# Tuning a nanobody against a Vibrio SnoaL-like domain protein

The target, a SnoaL-like domain protein from Vibrio: MDNQTIALNALQVLLTNPEFDVAEIEQYFAPSYRQTVNGLELGYDEFVAHVAKLKEDTKNRRVAILACAAEGEHVFTHHQVSADKADGDSVKFEILAHFTLFEGKIVRCQELTRMIQGQAQDEDLGSRH

The starting nanobody: EVQLVESGGGLVQPGRSLTLSCAASGFLSSTDVVGWYRQAPGKQRELVAAISSSSTYYADSVKGRFTISRDNAKNSIYLQMNSLRPEDTALYYCARRLLPLFGMLVDVWGQGTQVTVSS

The site includes a target helix bearing Asp45, Glu46 and His50, a strand running from Leu40 to Leu42, hydrophobic residues such as Leu11, Phe47 and Phe93, and an acidic stretch from Asp122 to Asp124. Numbering is sequential along each chain and follows no antibody scheme. Every structure and binding verdict here comes from computation, not experiment.

Each mutant is built on and compared with the incumbent, the best design so far.

## 1. Ser53Arg

What does a long, positive side chain do here in CDR2?

Result: Ser53Arg is expected to enhance affinity and is carried forward. Arginine gives up serine's side-chain hydrogen bond to target Glu46, keeps the backbone bond and packing there, and adds a salt bridge to target Asp45. Greater reach may matter more than charge.

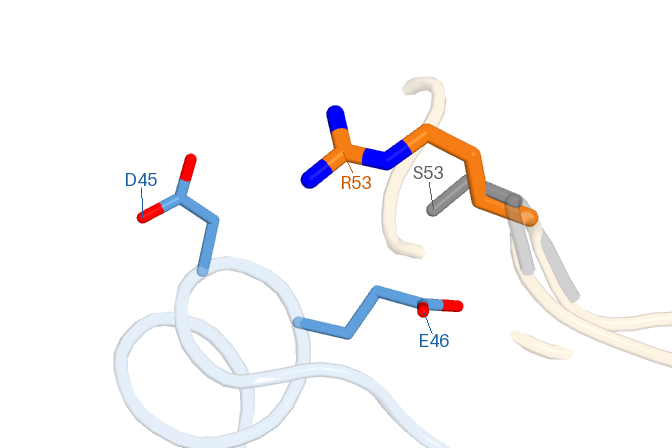
Ser53Arg beside target Asp45 and Glu46, with the old side chain gray, the new one orange and target residues blue. Dashes in these pictures mark polar contacts in a single prediction; some don't hold up in repeat predictions, and the text doesn't count them.

## 2. Gly103Ala

What follows from adding a methyl group in CDR3?

Result: Predicted affinity is about unchanged, and the incumbent stays. Glycine only grazes target Phe93, Glu111 and Thr113, whereas alanine rests against Phe93. The methyl seems to fit without adding much.

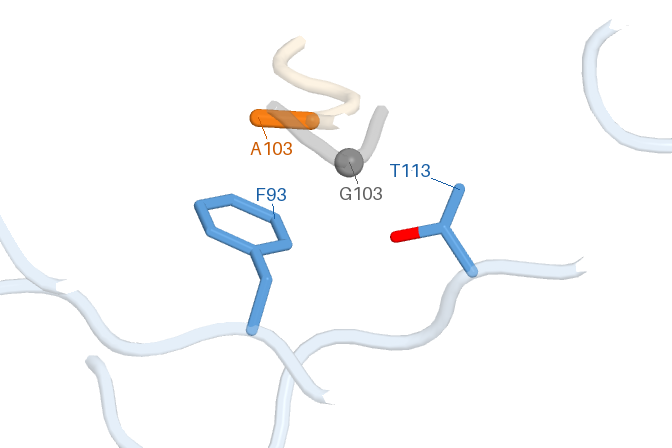
Gly103Ala with target Phe93 and Thr113.

## 3. Pro100Gly + Met104Leu + Leu105Met

What if CDR3 loses its proline while methionine and leucine trade places?

Result: The mutant is predicted to stabilize the complex and becomes the incumbent. Proline's packing against target His50, Val51 and Leu54 gives way to a glycine backbone hydrogen bond with target Gln35. Binder Leu104 keeps target Val37 and Asn38 and adds Asp124, while position 105 stays against target Phe93. A more flexible loop may settle better, but no single edit can take the credit.

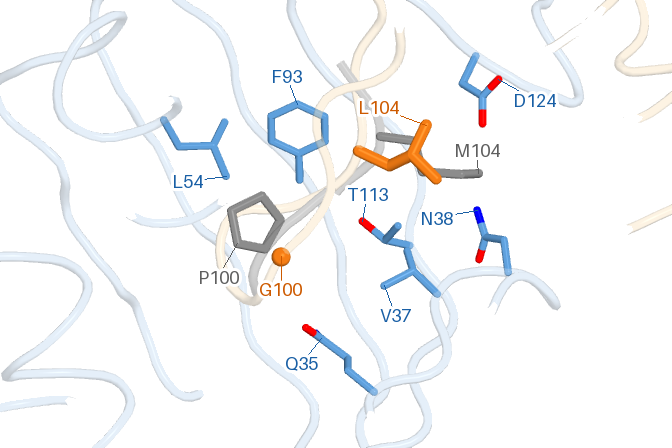
Pro100Gly and Met104Leu with target Gln35, Val37, Asn38, Leu54 and Asp124.

## 4. Ser52Arg + Ser54Asn + Leu99Val

How do larger CDR2 residues combine with a shorter one in CDR3?

Result: This mutant is far less likely to bind, by the model, and is set aside. In the incumbent, Ser52 hydrogen-bonds to the backbone of target Glu41, and Ser54 to target Glu46 and the Gly43 backbone. Binder Leu99 lies against target Val37 and Leu42. The mutant cannot be placed reliably, so disruption of these contacts is only an inference, and the responsible edit is unknown.

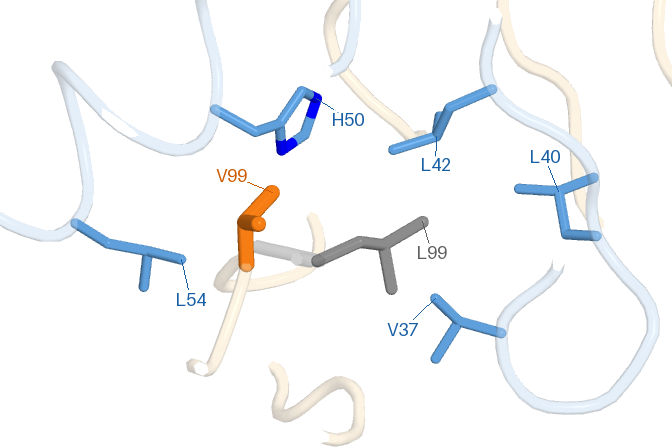
Leu99Val laid onto the incumbent's pose, with target Val37, Leu40, Leu42, His50 and Leu54.

## 5. Leu104Thr

How does a smaller, polar residue fare at position 104?

Result: Leu104Thr is expected to help and is kept. Threonine retains leucine's contact with target Val37 but drops those with Asn38 and Asp124. Lost contacts alone do not explain a gain, though a hydroxyl plausibly suits these polar neighbors better.

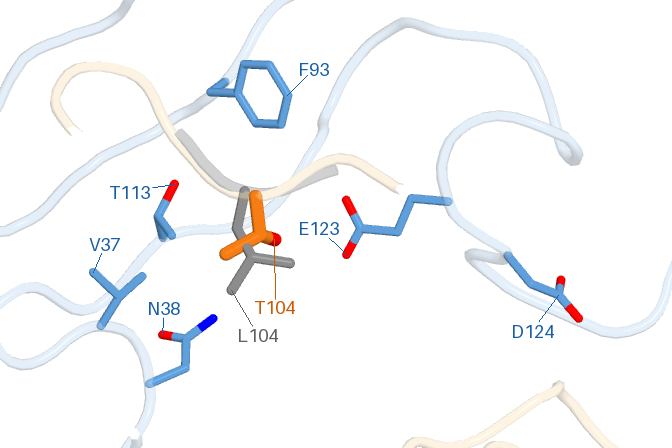
Leu104Thr with target Val37, Asn38 and Asp124.

## 6. Met105Leu

What happens when position 105 returns to leucine?

Result: The edit is expected neither to help nor to hurt, so methionine remains. Both side chains touch target Val91 and Phe93, suggesting that either satisfies this hydrophobic patch.

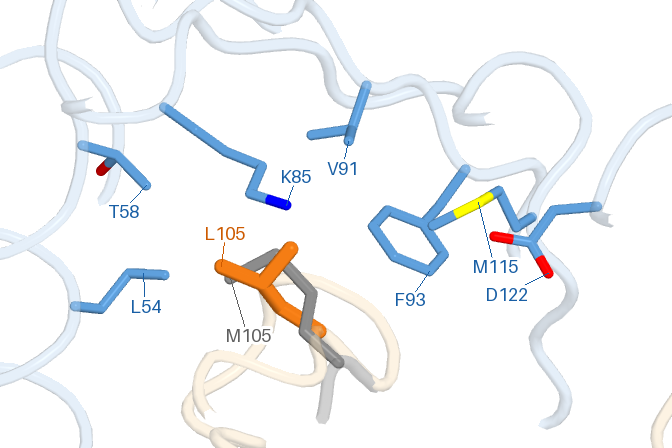
Met105Leu among target residues including Val91 and Phe93.

## 7. Val33Tyr

What is the effect of an aromatic ring here in CDR1?

Result: Val33Tyr is predicted to destabilize the complex greatly, and valine stays. Tyrosine keeps contact with target Leu40 and gains a hydrogen bond to the Glu41 backbone, but loses His50. Binder Ala50 also parts from target Leu40, and binder Met105 from target Val91. The ring may be too bulky, shifting the nanobody at a cost the new bond cannot repay.

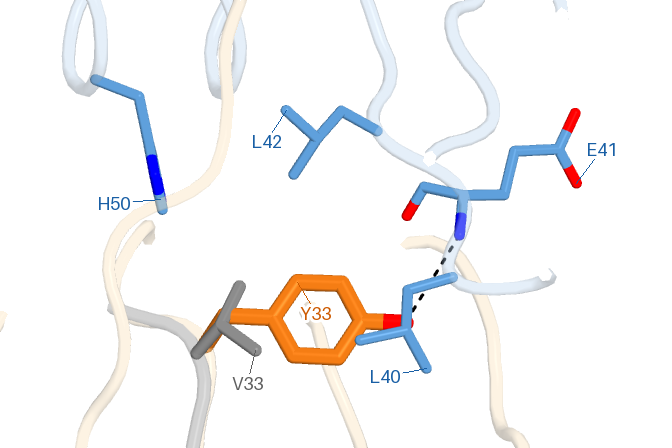
Val33Tyr with target Leu40, Glu41, Leu42 and His50.

## 8. Ala50Leu

What does more hydrophobic bulk do at the start of CDR2?

Result: Ala50Leu is expected to reduce affinity and is dropped. Leucine meets target Leu40 as alanine does, but binder Tyr57 loses that same residue, and binder Val106 loses its backbone hydrogen bond to target Asp122. Crowding around Leu40 may outweigh a new salt bridge between binder Asp32 and target Lys53.

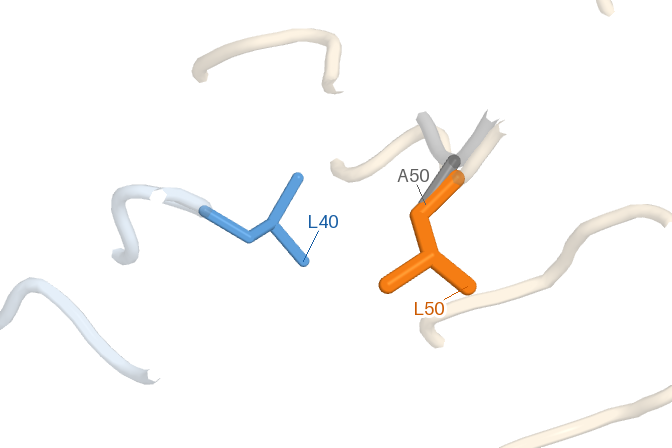
Ala50Leu with target Leu40.

## 9. Val106Thr

Does swapping a methyl for a hydroxyl matter late in CDR3?

Result: By the model, the mutant is about as likely to bind as the incumbent, which stands. The backbone hydrogen bond to target Asp122 persists, and threonine adds a bond to the backbone of target Gln121. That bond may merely replace one with water.

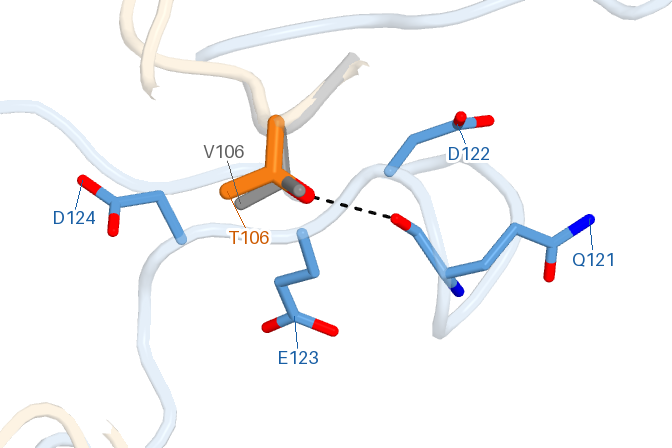
Val106Thr with target Gln121, Asp122, Glu123 and Asp124.

## 10. Arg53Lys

How does lysine compare with arginine?

Result: Predicted stability holds about level, and arginine is retained. Both residues lie against target Glu46 and bond to it through their backbone. Lysine forms a salt bridge to target Asp45 that arginine lacks in this incumbent's model, without evident benefit.

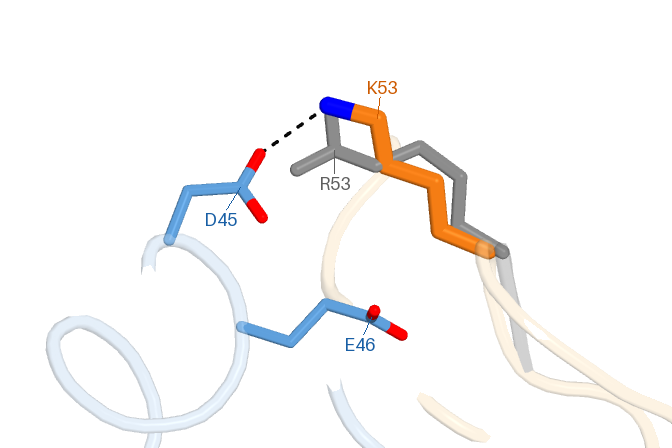
Arg53Lys with target Asp45 and Glu46.

## 11. Ser55Gly

What comes of removing a CDR2 side chain?

Result: Ser55Gly makes the nanobody more likely to bind, by the model, and joins the incumbent. Serine touches target Glu41 and hydrogen-bonds to its backbone, whereas glycine hardly reaches Leu40 or Glu41. Binder Ala50 also loses its packing with target Leu40. The contacts do not explain the gain; perhaps glycine eases the turn of the loop.

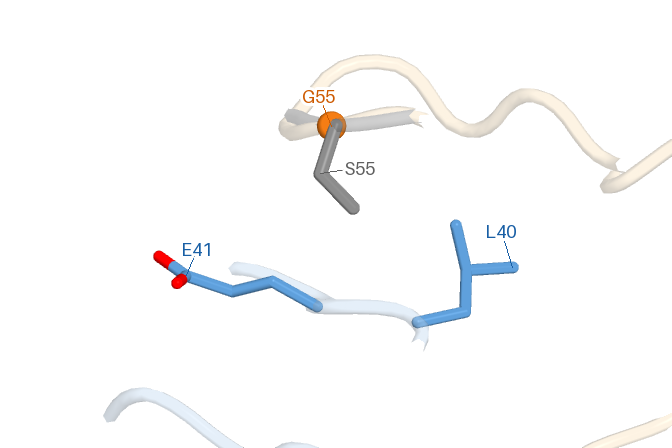
Ser55Gly with target Leu40 and Glu41.

## 12. Ala50Val + Ser54Lys + Arg97Leu

What if CDR2 gains bulk and a positive charge while CDR3 loses one?

Result: Together these edits are expected to reduce affinity sharply, and none is kept. Binder Lys54 loses serine's hydrogen bonds to target Gly43 and Glu46 and sits near the like-charged target Arg34. Binder Leu97 forfeits arginine's salt bridge to target Asp124, while binder Val50 presses against target Leu40. The polar losses and repulsion are plausible causes, but their shares cannot be separated.

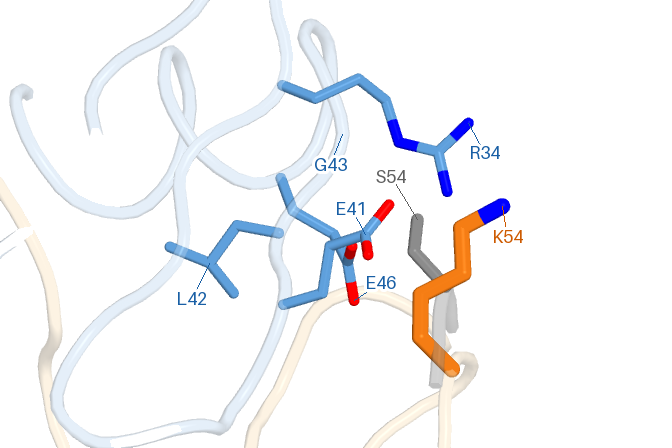
Ser54Lys with target Arg34, Glu41, Leu42, Gly43 and Glu46.

## 13. Arg53Leu + Tyr57Gly + Leu101Ile

How does removing a charge and a ring combine with reshaping a leucine?

Result: The combination is expected to hurt, so the incumbent holds. Binder Leu53 loses the salt bridge to target Asp45, and binder Gly57 gives up tyrosine's cover of target Gly39 and Leu40. Binder Ile101 keeps target Phe47 but exchanges Leu11, Phe29 and Phe99 for Leu14 and Leu15. This mutant alone cannot assign the blame.

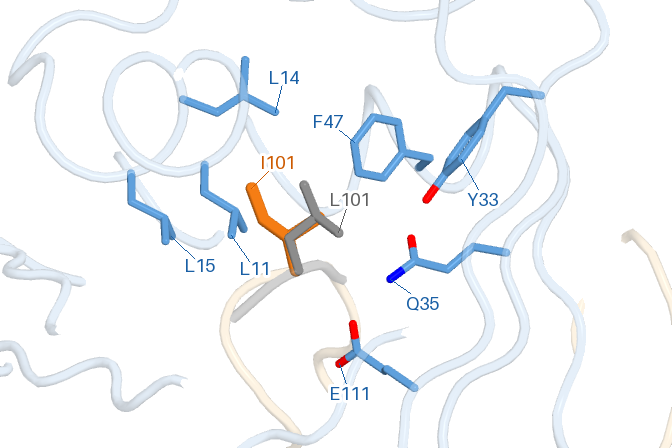
Leu101Ile with target Leu11, Leu14, Leu15 and Phe47.

## 14. Arg53Tyr

What does a neutral aromatic residue do at position 53?

Result: Expected affinity is much the same, and arginine stays. Tyrosine preserves the packing and backbone hydrogen bond with target Glu46 but has no salt bridge to Asp45. A sizeable side chain therefore seems more important here than a positive one.

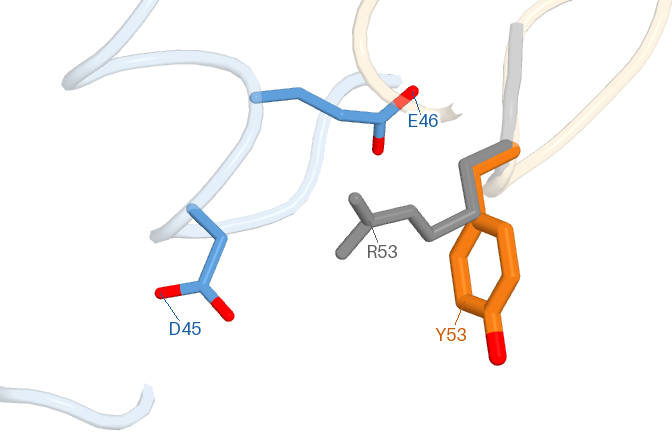
Arg53Tyr with target Asp45 and Glu46.

## 15. Thr31Ile

What happens when a CDR1 threonine turns hydrophobic?

Result: Thr31Ile is predicted to destabilize the complex and is left behind. Both residues touch target Glu46 and Ala49 and make a backbone hydrogen bond to His50, so the contacts offer no explanation. A larger, greasier group may sit poorly beside the acidic Glu46.

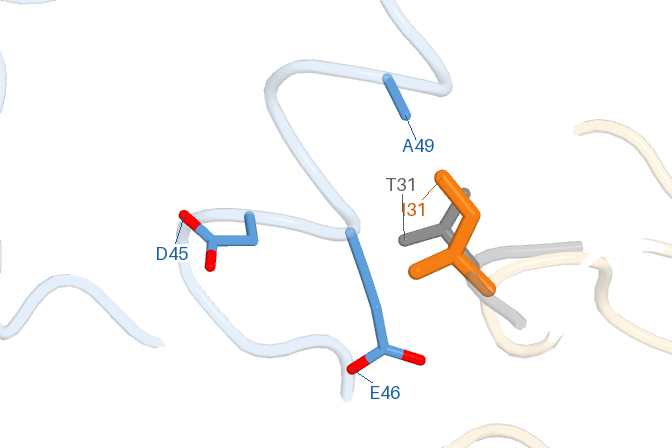
Thr31Ile with target Asp45, Glu46 and Ala49.

## 16. Leu101Ile

How does this edit behave on its own?

Result: Predicted affinity is essentially unchanged, and leucine remains. Isoleucine keeps target Leu11 and Phe47 and trades Phe29 and Phe99 for Leu14. This tolerance suggests that mutant 13 suffers from Arg53Leu, Tyr57Gly or the edits in combination.

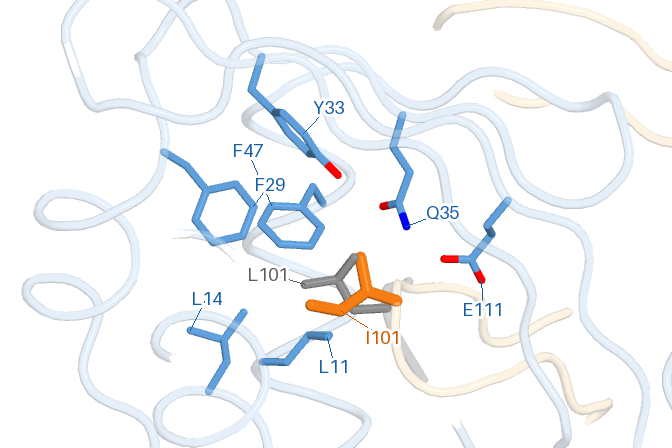
Leu101Ile with target Leu11, Leu14, Phe29 and Phe47.

## The overall best

Mutant 11 leads the series, carrying Ser53Arg + Ser55Gly + Pro100Gly + Met104Thr + Leu105Met. By the model it is far more likely to bind than the start, and its interface is predicted with confidence.

Its sequence: EVQLVESGGGLVQPGRSLTLSCAASGFLSSTDVVGWYRQAPGKQRELVAAISRSGTYYADSVKGRFTISRDNAKNSIYLQMNSLRPEDTALYYCARRLLGLFGTMVDVWGQGTQVTVSS

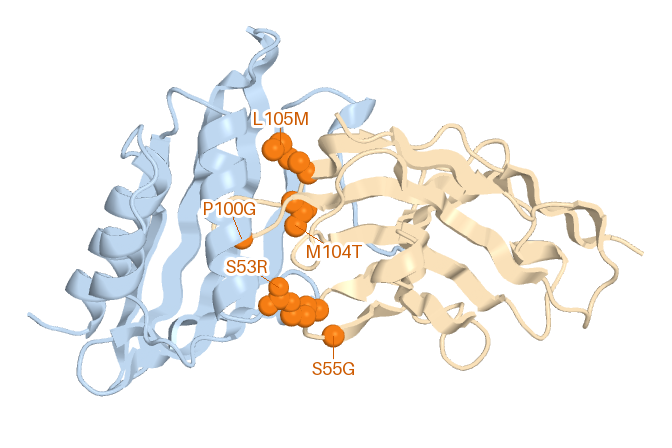
The final complex, with the target pale blue, the binder pale orange and side chains that differ from the start as orange spheres.

## What does this target want from a binder?

The predictions favor a CDR3 that lays Leu98, Leu99, Leu101, Phe102 and Met105 across the target's hydrophobic surface, with isoleucine tolerated at 101 and leucine at 105. They favor polar partners for target Asp124, which in the final model forms a salt bridge with binder Arg97 and a hydrogen bond with binder Thr104. Binder Gly100 bonds to target Gln35, though its contribution is never isolated.

In CDR1 and CDR2, the models prefer threonine at 31, compact residues at 33 and 50, a large side chain at 53 and glycine at 55. They disfavor isoleucine at 31 and added bulk at 33 or 50, beside target Leu40. Binder Ser52 and Ser54, which hydrogen-bond to the target backbone, and Tyr57, which covers target Gly39 and Leu40, look worth preserving, although the evidence for them, as for Arg97 and Leu99, comes only from combined edits.